# Shaping a nanobody against a DinB family protein

The surface this nanobody covers on its target, a DinB family protein from Jeotgalibacillus, is built from helices and neighbouring loops, with acidic, amide and aromatic side chains close together. The structures here are predicted, and every effect on binding is judged from those models rather than measured.

Target: MKVEEVLHQIDVMKDSLLQIMKQISEEEWVYRPHPDKFSVGELIEHIAVLPAADLRIAEETNLQGMNDFYQQHEVHGLNRSMEKLTVTIDKVRTVYLSFTETQLSERKTAYWGVTYSRFEWLLEILVHLTHHRGQLYAMLVFGLGKELKVRLFE

Starting nanobody: QVQLQESGGGLVQAGGSLTLSCAVSGLSVSRSSMGWFRQAPGKEREFVAAILAFEGATYYTDSVKGRFTISRDNAKNTVFLQMNSLKPEDTAVYYCAAVRVPRTPLVREDDYYLYWGQGTQVTVSS

Backbone model:
């Protein structure tokens, strides 16, 4: 399986997420479907950091290291989140294009005990971004009745 | 600087109710896994309840299921433990705990939590 094909689909997620984010108003940013759920803004800020966080997890960063990572890389606001998403996806691309086939096959264990190959951890990043794109879309379209102009698939 | 501050403890008759609160600063409760632990005199600290970051899945130790409810108010950055049908065996110091990671199956283990409150005493009289 080729890393470049997975990275292409991650780029589809990046482009569609950025297109959605460009349409978010200040009123929509603070919307919560329920008091104990993420706001639109909190979800966007989480998405922005997600590619870098999952990359660190796949390098076997321990609990303390991940706690410190989230503290250090926390982002606030729409424009900073869009910049962060771009930077973090570029980091995943750079790192994964540098791996040999042997390195891609190496098994990596997350701090909570799940073990995947490096290649499967890249697939997990795609799945994770897709999950949150679905959440964001549903909050805006079904929660707020927003008419989004976005190409979700090529 | 993360600070967790418990409140709402006190003396209550068996069968009564209490609500514990944990006011949090320096981290977001919506982005963090939050837990309640308790320690009775002469016993090891034990897990009571947890609420996970993000989706807010909840977990309870068996002895409190159906009597205790963990919840949060993300806008107030506060976590709660509603304790109903209290028993003398619930007498303990109750601790709020936190960690900034959204993914974990380890919510019952105190080693999973990196930030701790000072505790609030709950005493249930017979």
């Amino acid at each position: 399986m080729k890393v470049e094909e997975v990275l292409h689909q991650i780029d589809v997620m990046k482009d569609s997420l950025l297109q959605i984010m460009k349409q978010i108003s200040e009123e929509e940013w603070v919307y919560r479907p329920h008091p104990d759920k993420f706001s639109v803004g909190e979800l966007i800020e989480h998405i922005a950091v997600l590619p870098a966080a999952d990359l660190r997890i796949a390098e076997e960063t321990n609990l303390q290291g991940m706690n410190d990572f989230y503290q250090q890389h926390e982002v606030h606001g729409l424009n900073r989140s869009m910049e962060k998403l771009t930077v973090t996806i570029d980091k995943v691309r750079t790192v994964y294009l540098s791996f040999t086939e042997t390195q891609l096959s190496e098994r990596k264990t997350a701090y909570w005990g799940v073990t995947y190959s490096r290649f499967e951890w890249l697939l997990e990043i795609l799945v994770h971004l897709t999950h949150h794109r679905g959440q964001l879309y549903a909050m805006l379209v079904f929660g707020l009745g927003k008419e989004l102009k976005v190409r979700l698939f090529e | 600087q993360v600070q967790l501050q418990e409140s709402g403890g006190g003396l209550v008759q068996a069968g009564g109710s209490l609500t514990l609160s944990c006011a949090v600063s320096g981290l977001s409760v919506s982005r963090s896994s939050m837990g309640w632990f308790r320690q009775a005199p002469g016993k090891e600290r034990e897990f009571v309840a947890a609420i996970l970051a993000f989706e807010g899945a909840t977990y309870y130790t068996d002895s409190v299921k159906g009597r205790f409810t963990i919840s949060r108010d993300n806008a107030k950055n506060t976590v709660f433990l509603q304790m109903n049908s209290l028993k003398p065996e619930d007498t303990a110091v109750y601790y709020c705990a936190a960690v900034r990671v959204p993914r974990t199956p380890l919510v019952r283990e105190d080693d999973y939590y990196l930030y701790w409150g000072q505790g609030t005493q709950v005493t249930v009289s017979s």

Numbering runs sequentially along each chain and follows no antibody scheme. Substitutions are always in the binder, whose recognition loops are CDR1, CDR2 and CDR3. Each trial is compared with the working design, the best so far.

## Trial 1

In CDR1, R31 forms salt bridges with target E45 and E74, and S30 grazes target E42. In CDR3, R103 pairs with target E124, while D111 grazes target L63. Does S30D+R31E+R103K+D111L improve binding?

Prediction: No, it makes binding far worse.

No reliable pose emerges. Placing acids beside the target's glutamates plausibly causes repulsion, though the other substitutions may contribute.

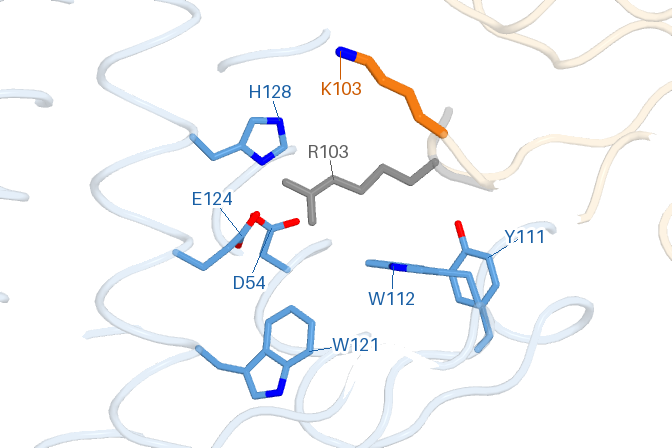
R103K overlaid on the earlier pose near target E124 and H128, with the old side chain gray, the new one orange and target residues blue. In every panel, a dashed line is a polar contact in that particular model; the text goes by what most predictions agree on, which may be fewer bonds.

## Trial 2

Binder R31 lies against target E45, and CDR3's Y112 against target L63. Does R31K+Y112F weaken or strengthen the association?

Prediction: It strengthens it.

K31 keeps the E45 salt bridge and packs on target E42, while F112 still meets L63. Retaining the positive charge and shedding a hydroxyl beside a leucine could each be favourable. Both substitutions are carried forward.

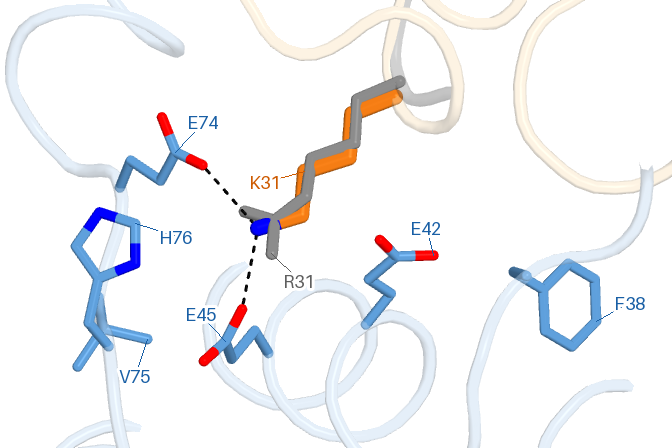
R31K near target E42, E45 and E74.

## Trial 3

In CDR3, V99 touches target N67, R100 spans target N67, Y70 and Q71, P105 rests on target W112, and F112 meets target L63. Does V99L+R100L+P105L+F112Y weaken or strengthen binding?

Prediction: It weakens it greatly.

L99 shifts to L63, L100 keeps its backbone hydrogen bond to N67 but stops packing there, and L105 loses steady contact. Y112 still meets L63. Looser packing around N67 and W112 may explain the drop.

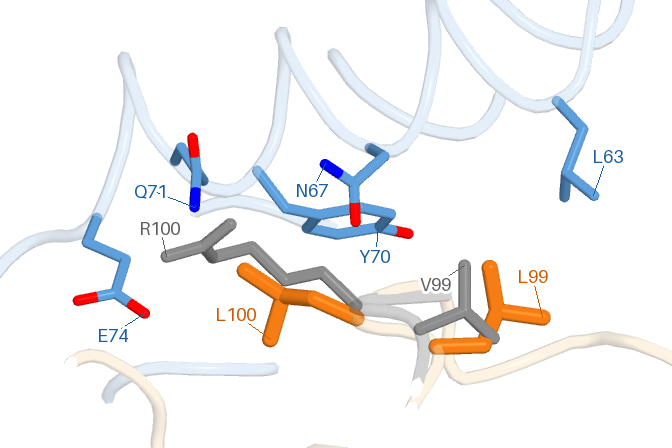
R100L and V99L near target L63, N67, Y70 and Q71.

## Trial 4

CDR2's F54 packs on target F38 and H46. Binder V99 and R100 contact target N67, and V101 nestles among target L63, M66, N67, Y70 and Y111. Is F54W+V99I+R100F+V101D a gain, a loss or neutral?

Prediction: A large loss.

The model finds no dependable arrangement. Burying aspartate among mostly nonpolar neighbours is a likely cost, but it is not tested alone.

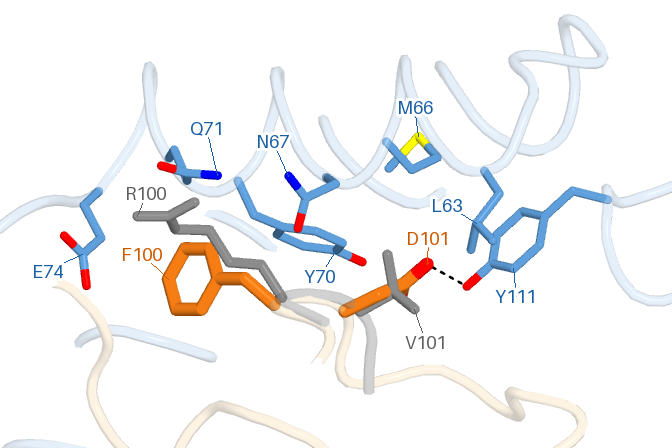
R100F and V101D near target M66, N67, Y70 and Y111.

## Trial 5

Binder R103 packs on target W112, hydrogen-bonds to target Y111 and H128, and pairs with target E124. Its neighbour T104 has no steady contact, and CDR3's L114 touches target Q64 and N67. Does R103N+T104S+L114F improve binding?

Prediction: Yes.

N103 and S104 only brush the target, but F114 adds L63 to its contacts, and binder L106 settles on target Y111 and W112. Broader nonpolar packing seems to outweigh the lost salt bridge. All three join the working design.

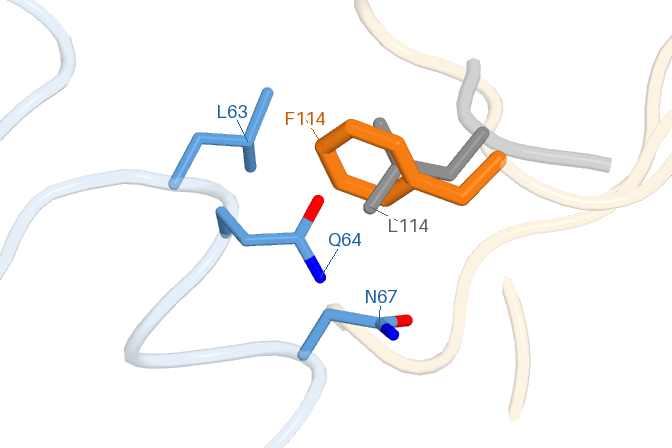
L114F beside target L63, Q64 and N67.

## Trial 6

Binder R100 lies along target N67, Y70 and Q71, V101 touches target L63, M66 and Y111, and D111 skims L63. Does R100K+V101R+D111S weaken or strengthen the association?

Prediction: It weakens it sharply.

K100 packs only on Y70, and R101 turns toward target H46 and Y70. Binder K31 also loses a salt bridge to target E74. A long, charged side chain probably fits poorly where valine sat.

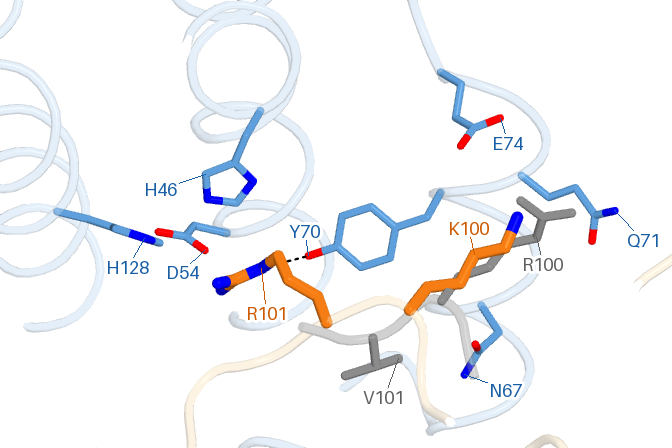
R100K and V101R near target H46, N67, Y70 and Q71.

## Trial 7

Binder F54 rests on target F38 and H46, and L106 on target Y111 and W112. Does F54L+L106M weaken or strengthen binding?

Prediction: Neither; it stays about level.

Both replacements keep the same partners, suggesting that these sites accept more than one hydrophobic shape. The working design is unchanged.

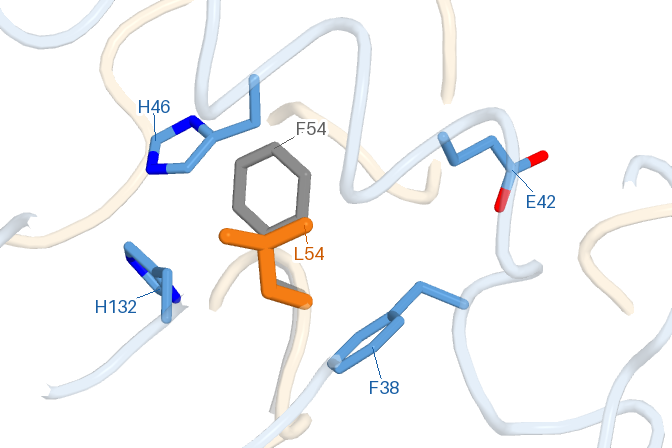
F54L beside target F38 and H46.

## Trial 8

Binder F54 meets target F38 and H46, R100 covers target N67, Y70 and Q71, and V101 touches target L63, M66 and Y111. CDR3's D110 has no steady partner. Is F54I+R100Y+V101I+D110E a gain, a loss or neutral?

Prediction: A gain.

I54 and Y100 keep their predecessors' partners, I101 packs on M66, N67 and Y70, and E110 remains free. A ring and a larger branched side chain may fit this helix more snugly, although neither is isolated. All four are kept.

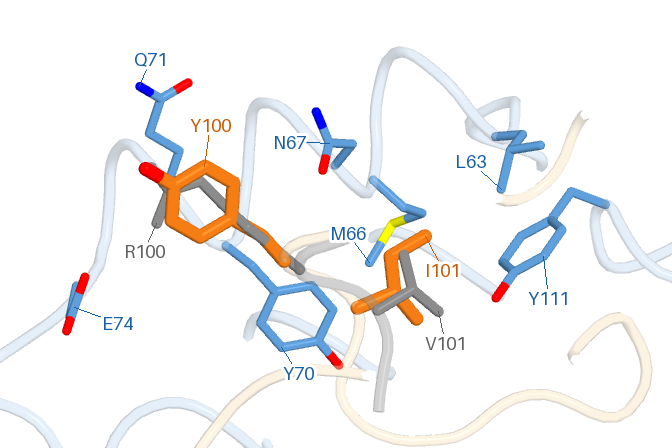
V101I and R100Y near target M66, N67, Y70 and Q71.

## Trial 9

Binder S30 now hydrogen-bonds to target E42, P102 packs on target H46 and Y70, and L106 lies on target Y111 and W112. Does S30H+P102M+L106F improve binding?

Prediction: No, it makes binding much worse.

H30 trades the hydrogen bond for packing on target F38 and E42, M102 loses Y70, and F106 keeps its partners. Binder E55's bond to target Q135 also disappears. Removing proline may disturb the loop's shape.

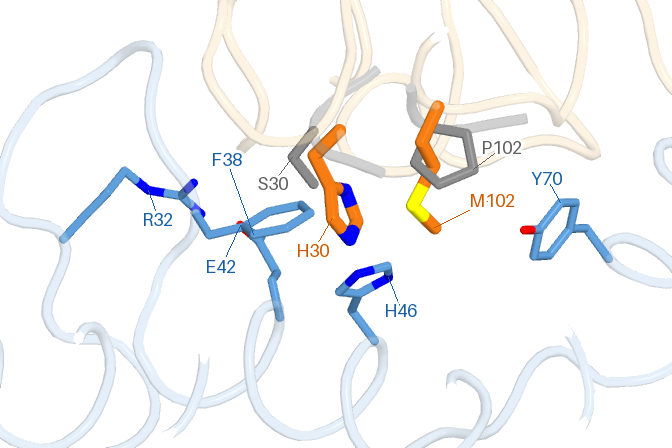
S30H and P102M near target F38, E42, H46 and Y70.

## Trial 10

CDR2's E55 hydrogen-bonds to target K37 and Q135. Binder I101 packs on target M66, N67 and Y70, P105 touches target W112, and D111 grazes target L63. Does E55Y+I101P+P105A+D111R weaken or strengthen the association?

Prediction: It weakens it severely.

No trustworthy pose remains to show why. Adding one proline and removing another could reshape CDR3, and tyrosine may not reproduce glutamate's bond to Q135.

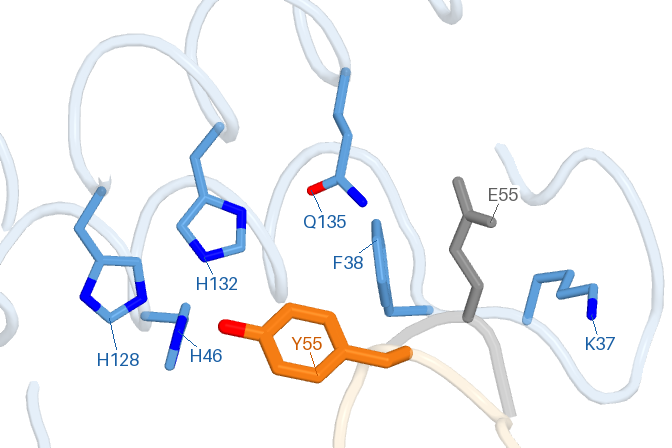
E55Y overlaid on the earlier pose near target K37, F38 and Q135.

## Trial 11

Binder Y100 covers target N67, Y70 and Q71, and CDR3's Y115 hydrogen-bonds to N67. Does Y100E+Y115F weaken or strengthen binding?

Prediction: It weakens it greatly.

The complex has no convincing pose. Glutamate replaces a broad ring with negative charge near target E74, and phenylalanine lacks a hydrogen-bonding hydroxyl. Either could matter.

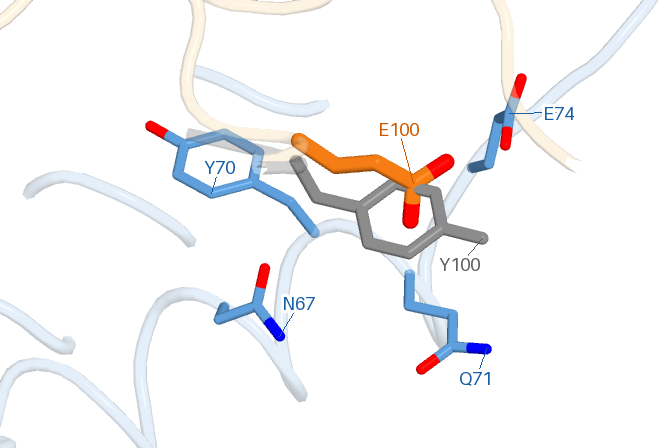
Y100E overlaid on the earlier pose near target N67, Y70, Q71 and E74.

## Trial 12

Binder P102 sits against target H46 and Y70, while S104 now hydrogen-bonds to target Y111. Is P102A+S104A a gain, a loss or neutral?

Prediction: A large loss.

A102 merely brushes Y111, and A104 has no steady contact. Binder P105 and L106 also leave target W112, suggesting that these small residues position the stretch of loop around them.

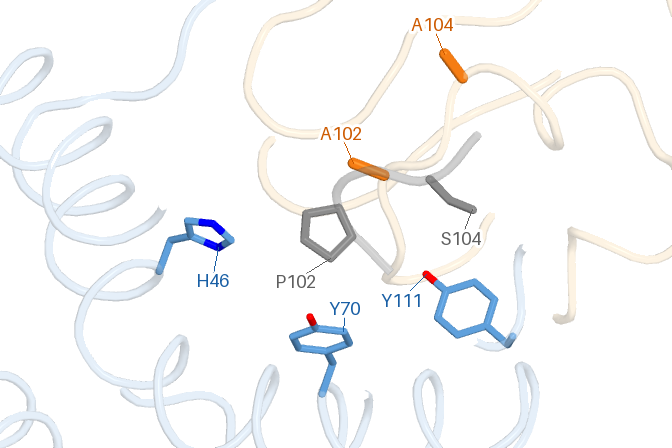
P102A and S104A near target H46, Y70 and Y111.

## Trial 13

CDR2's A57 has no steady target contact, and binder D111 only skims target L63. Does A57S+D111G improve binding?

Prediction: No, it is roughly neutral.

S57 and G111 stay just as peripheral, which probably explains the tolerance. Neither is adopted.

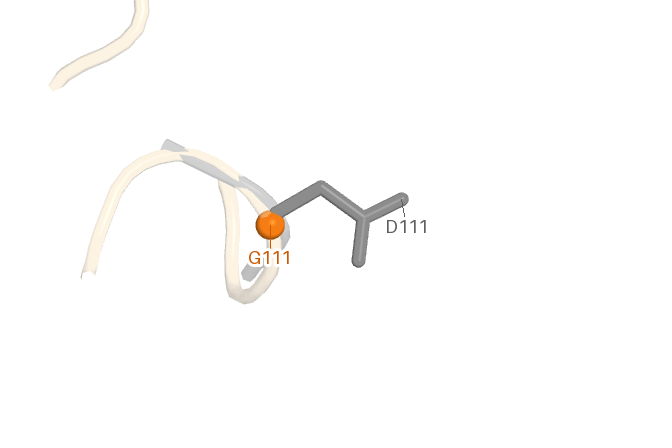
D111G, with no target residue close enough to be drawn.

## Trial 14

Binder I54 touches target F38 and H46, Y100 spans target N67, Y70 and Q71, and P102 meets H46 and Y70. Does I54L+Y100S+P102A weaken or strengthen the association?

Prediction: It weakens it.

L54 keeps its partners and S100 gains a hydrogen bond to Q71, but neither S100 nor A102 packs on Y70. Since leucine at 54 is tolerated in trial 7, the lost packing is the likelier cause.

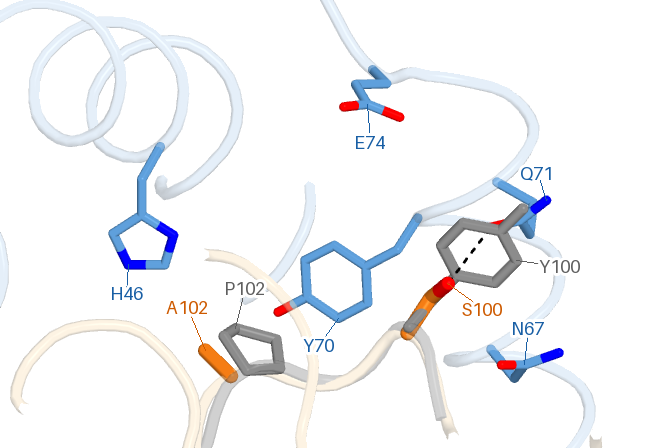
Y100S and P102A near target H46, Y70 and Q71.

## Trial 15

Binder Y100 and Y115 both engage target N67, L106 lies on target Y111 and W112, and F112 touches target L63. Does Y100H+L106D+F112Y+Y115G weaken or strengthen binding?

Prediction: It weakens it severely.

No reliable pose is found. Aspartate against aromatic rings and the removal of Y115's side chain are both plausible causes.

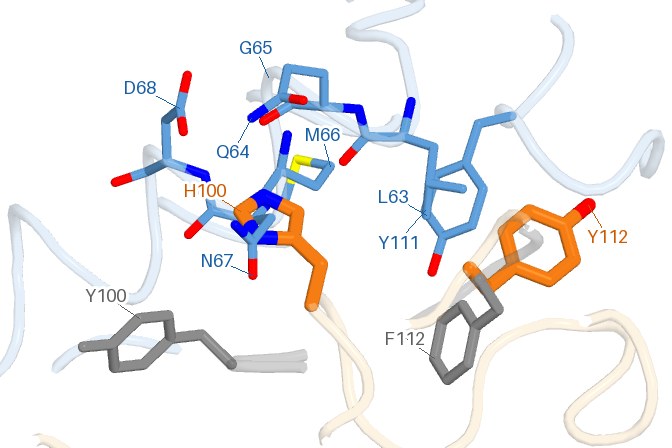
Y100H and F112Y overlaid on the earlier pose near target L63, M66 and N67.

## Trial 16

Binder I54 packs on target F38 and H46, and Y100 on target N67, Y70 and Q71. Is I54F+Y100W a gain, a loss or neutral?

Prediction: About neutral.

F54 keeps the same partners, while W100 also reaches target E74. There appears to be room for larger rings without a clear benefit, so the working design stands.

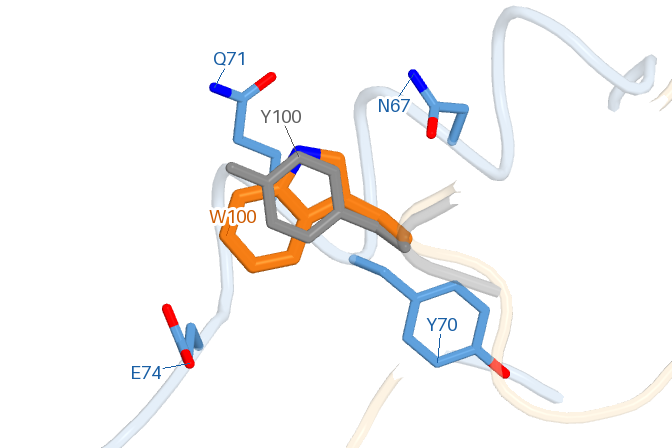
Y100W beside target N67, Y70, Q71 and E74.

## Trial 17

Binder E55 hydrogen-bonds to target K37 and Q135, F114 packs on target L63, Q64 and N67, and Y115 bonds to N67. Does E55D+F114Y+Y115R improve binding?

Prediction: No, it makes binding worse.

Y114 keeps its partners. The shorter D55 retains the backbone bond to K37 but loses Q135, and R115 has no steady contact. The missing hydrogen bonds probably account for the decline.

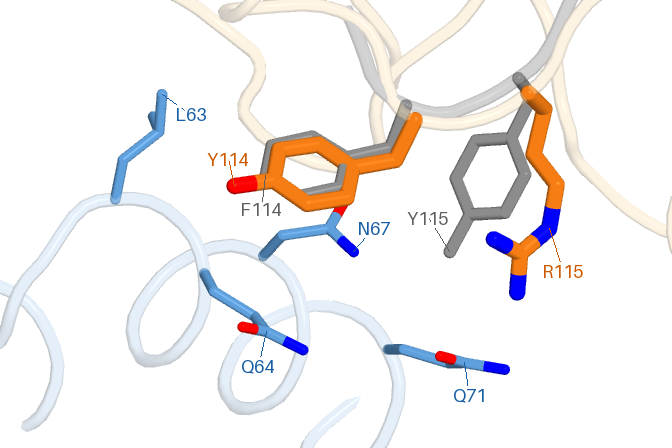
F114Y and Y115R near target L63, Q64, N67 and Q71.

## What this target wants

The best design comes from trial 8 and carries R31K+F54I+R100Y+V101I+R103N+T104S+D110E+Y112F+L114F. Its modelled interface is confident, and it is predicted to bind far better than the start.

Final nanobody: QVQLQESGGGLVQAGGSLTLSCAVSGLSVSKSSMGWFRQAPGKEREFVAAILAIEGATYYTDSVKGRFTISRDNAKNTVFLQMNSLKPEDTAVYYCAAVYIPNSPLVREEDFYFYWGQGTQVTVSS

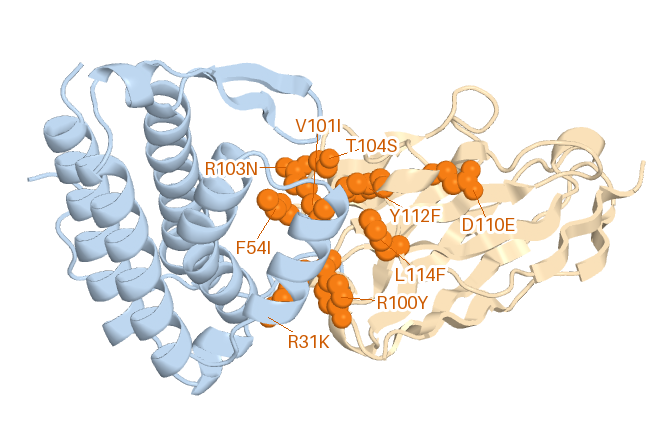
The final complex, with the target pale blue, the binder pale orange and side chains that differ from the start as orange spheres.

Because substitutions come in groups, preferences at single positions are inferences. The predictions favour a CDR3 that covers the target helix from L63 to Q71, with tyrosine or tryptophan at binder 100, a branched hydrophobic residue at 101, phenylalanines at 112 and 114, and Y115 bonding to target N67. Binder P102 packs on target H46 and Y70, and every variant replacing it fares worse. Against target Y111 and W112, the models favour binder S104, P105 and a hydrophobic residue at 106.

Elsewhere, they favour serine at binder 30 and a positive charge at 31 facing the target's glutamates, a hydrophobic residue at 54 against target F38 and H46, and E55 reaching target Q135. Framework residues R72 and N74, never varied, hydrogen-bond to the backbone around target D36.

The predictions argue against acids beside the target's glutamates, charges at binder 101 or 106, and trimming side chains that cover target Y70 or bond to N67.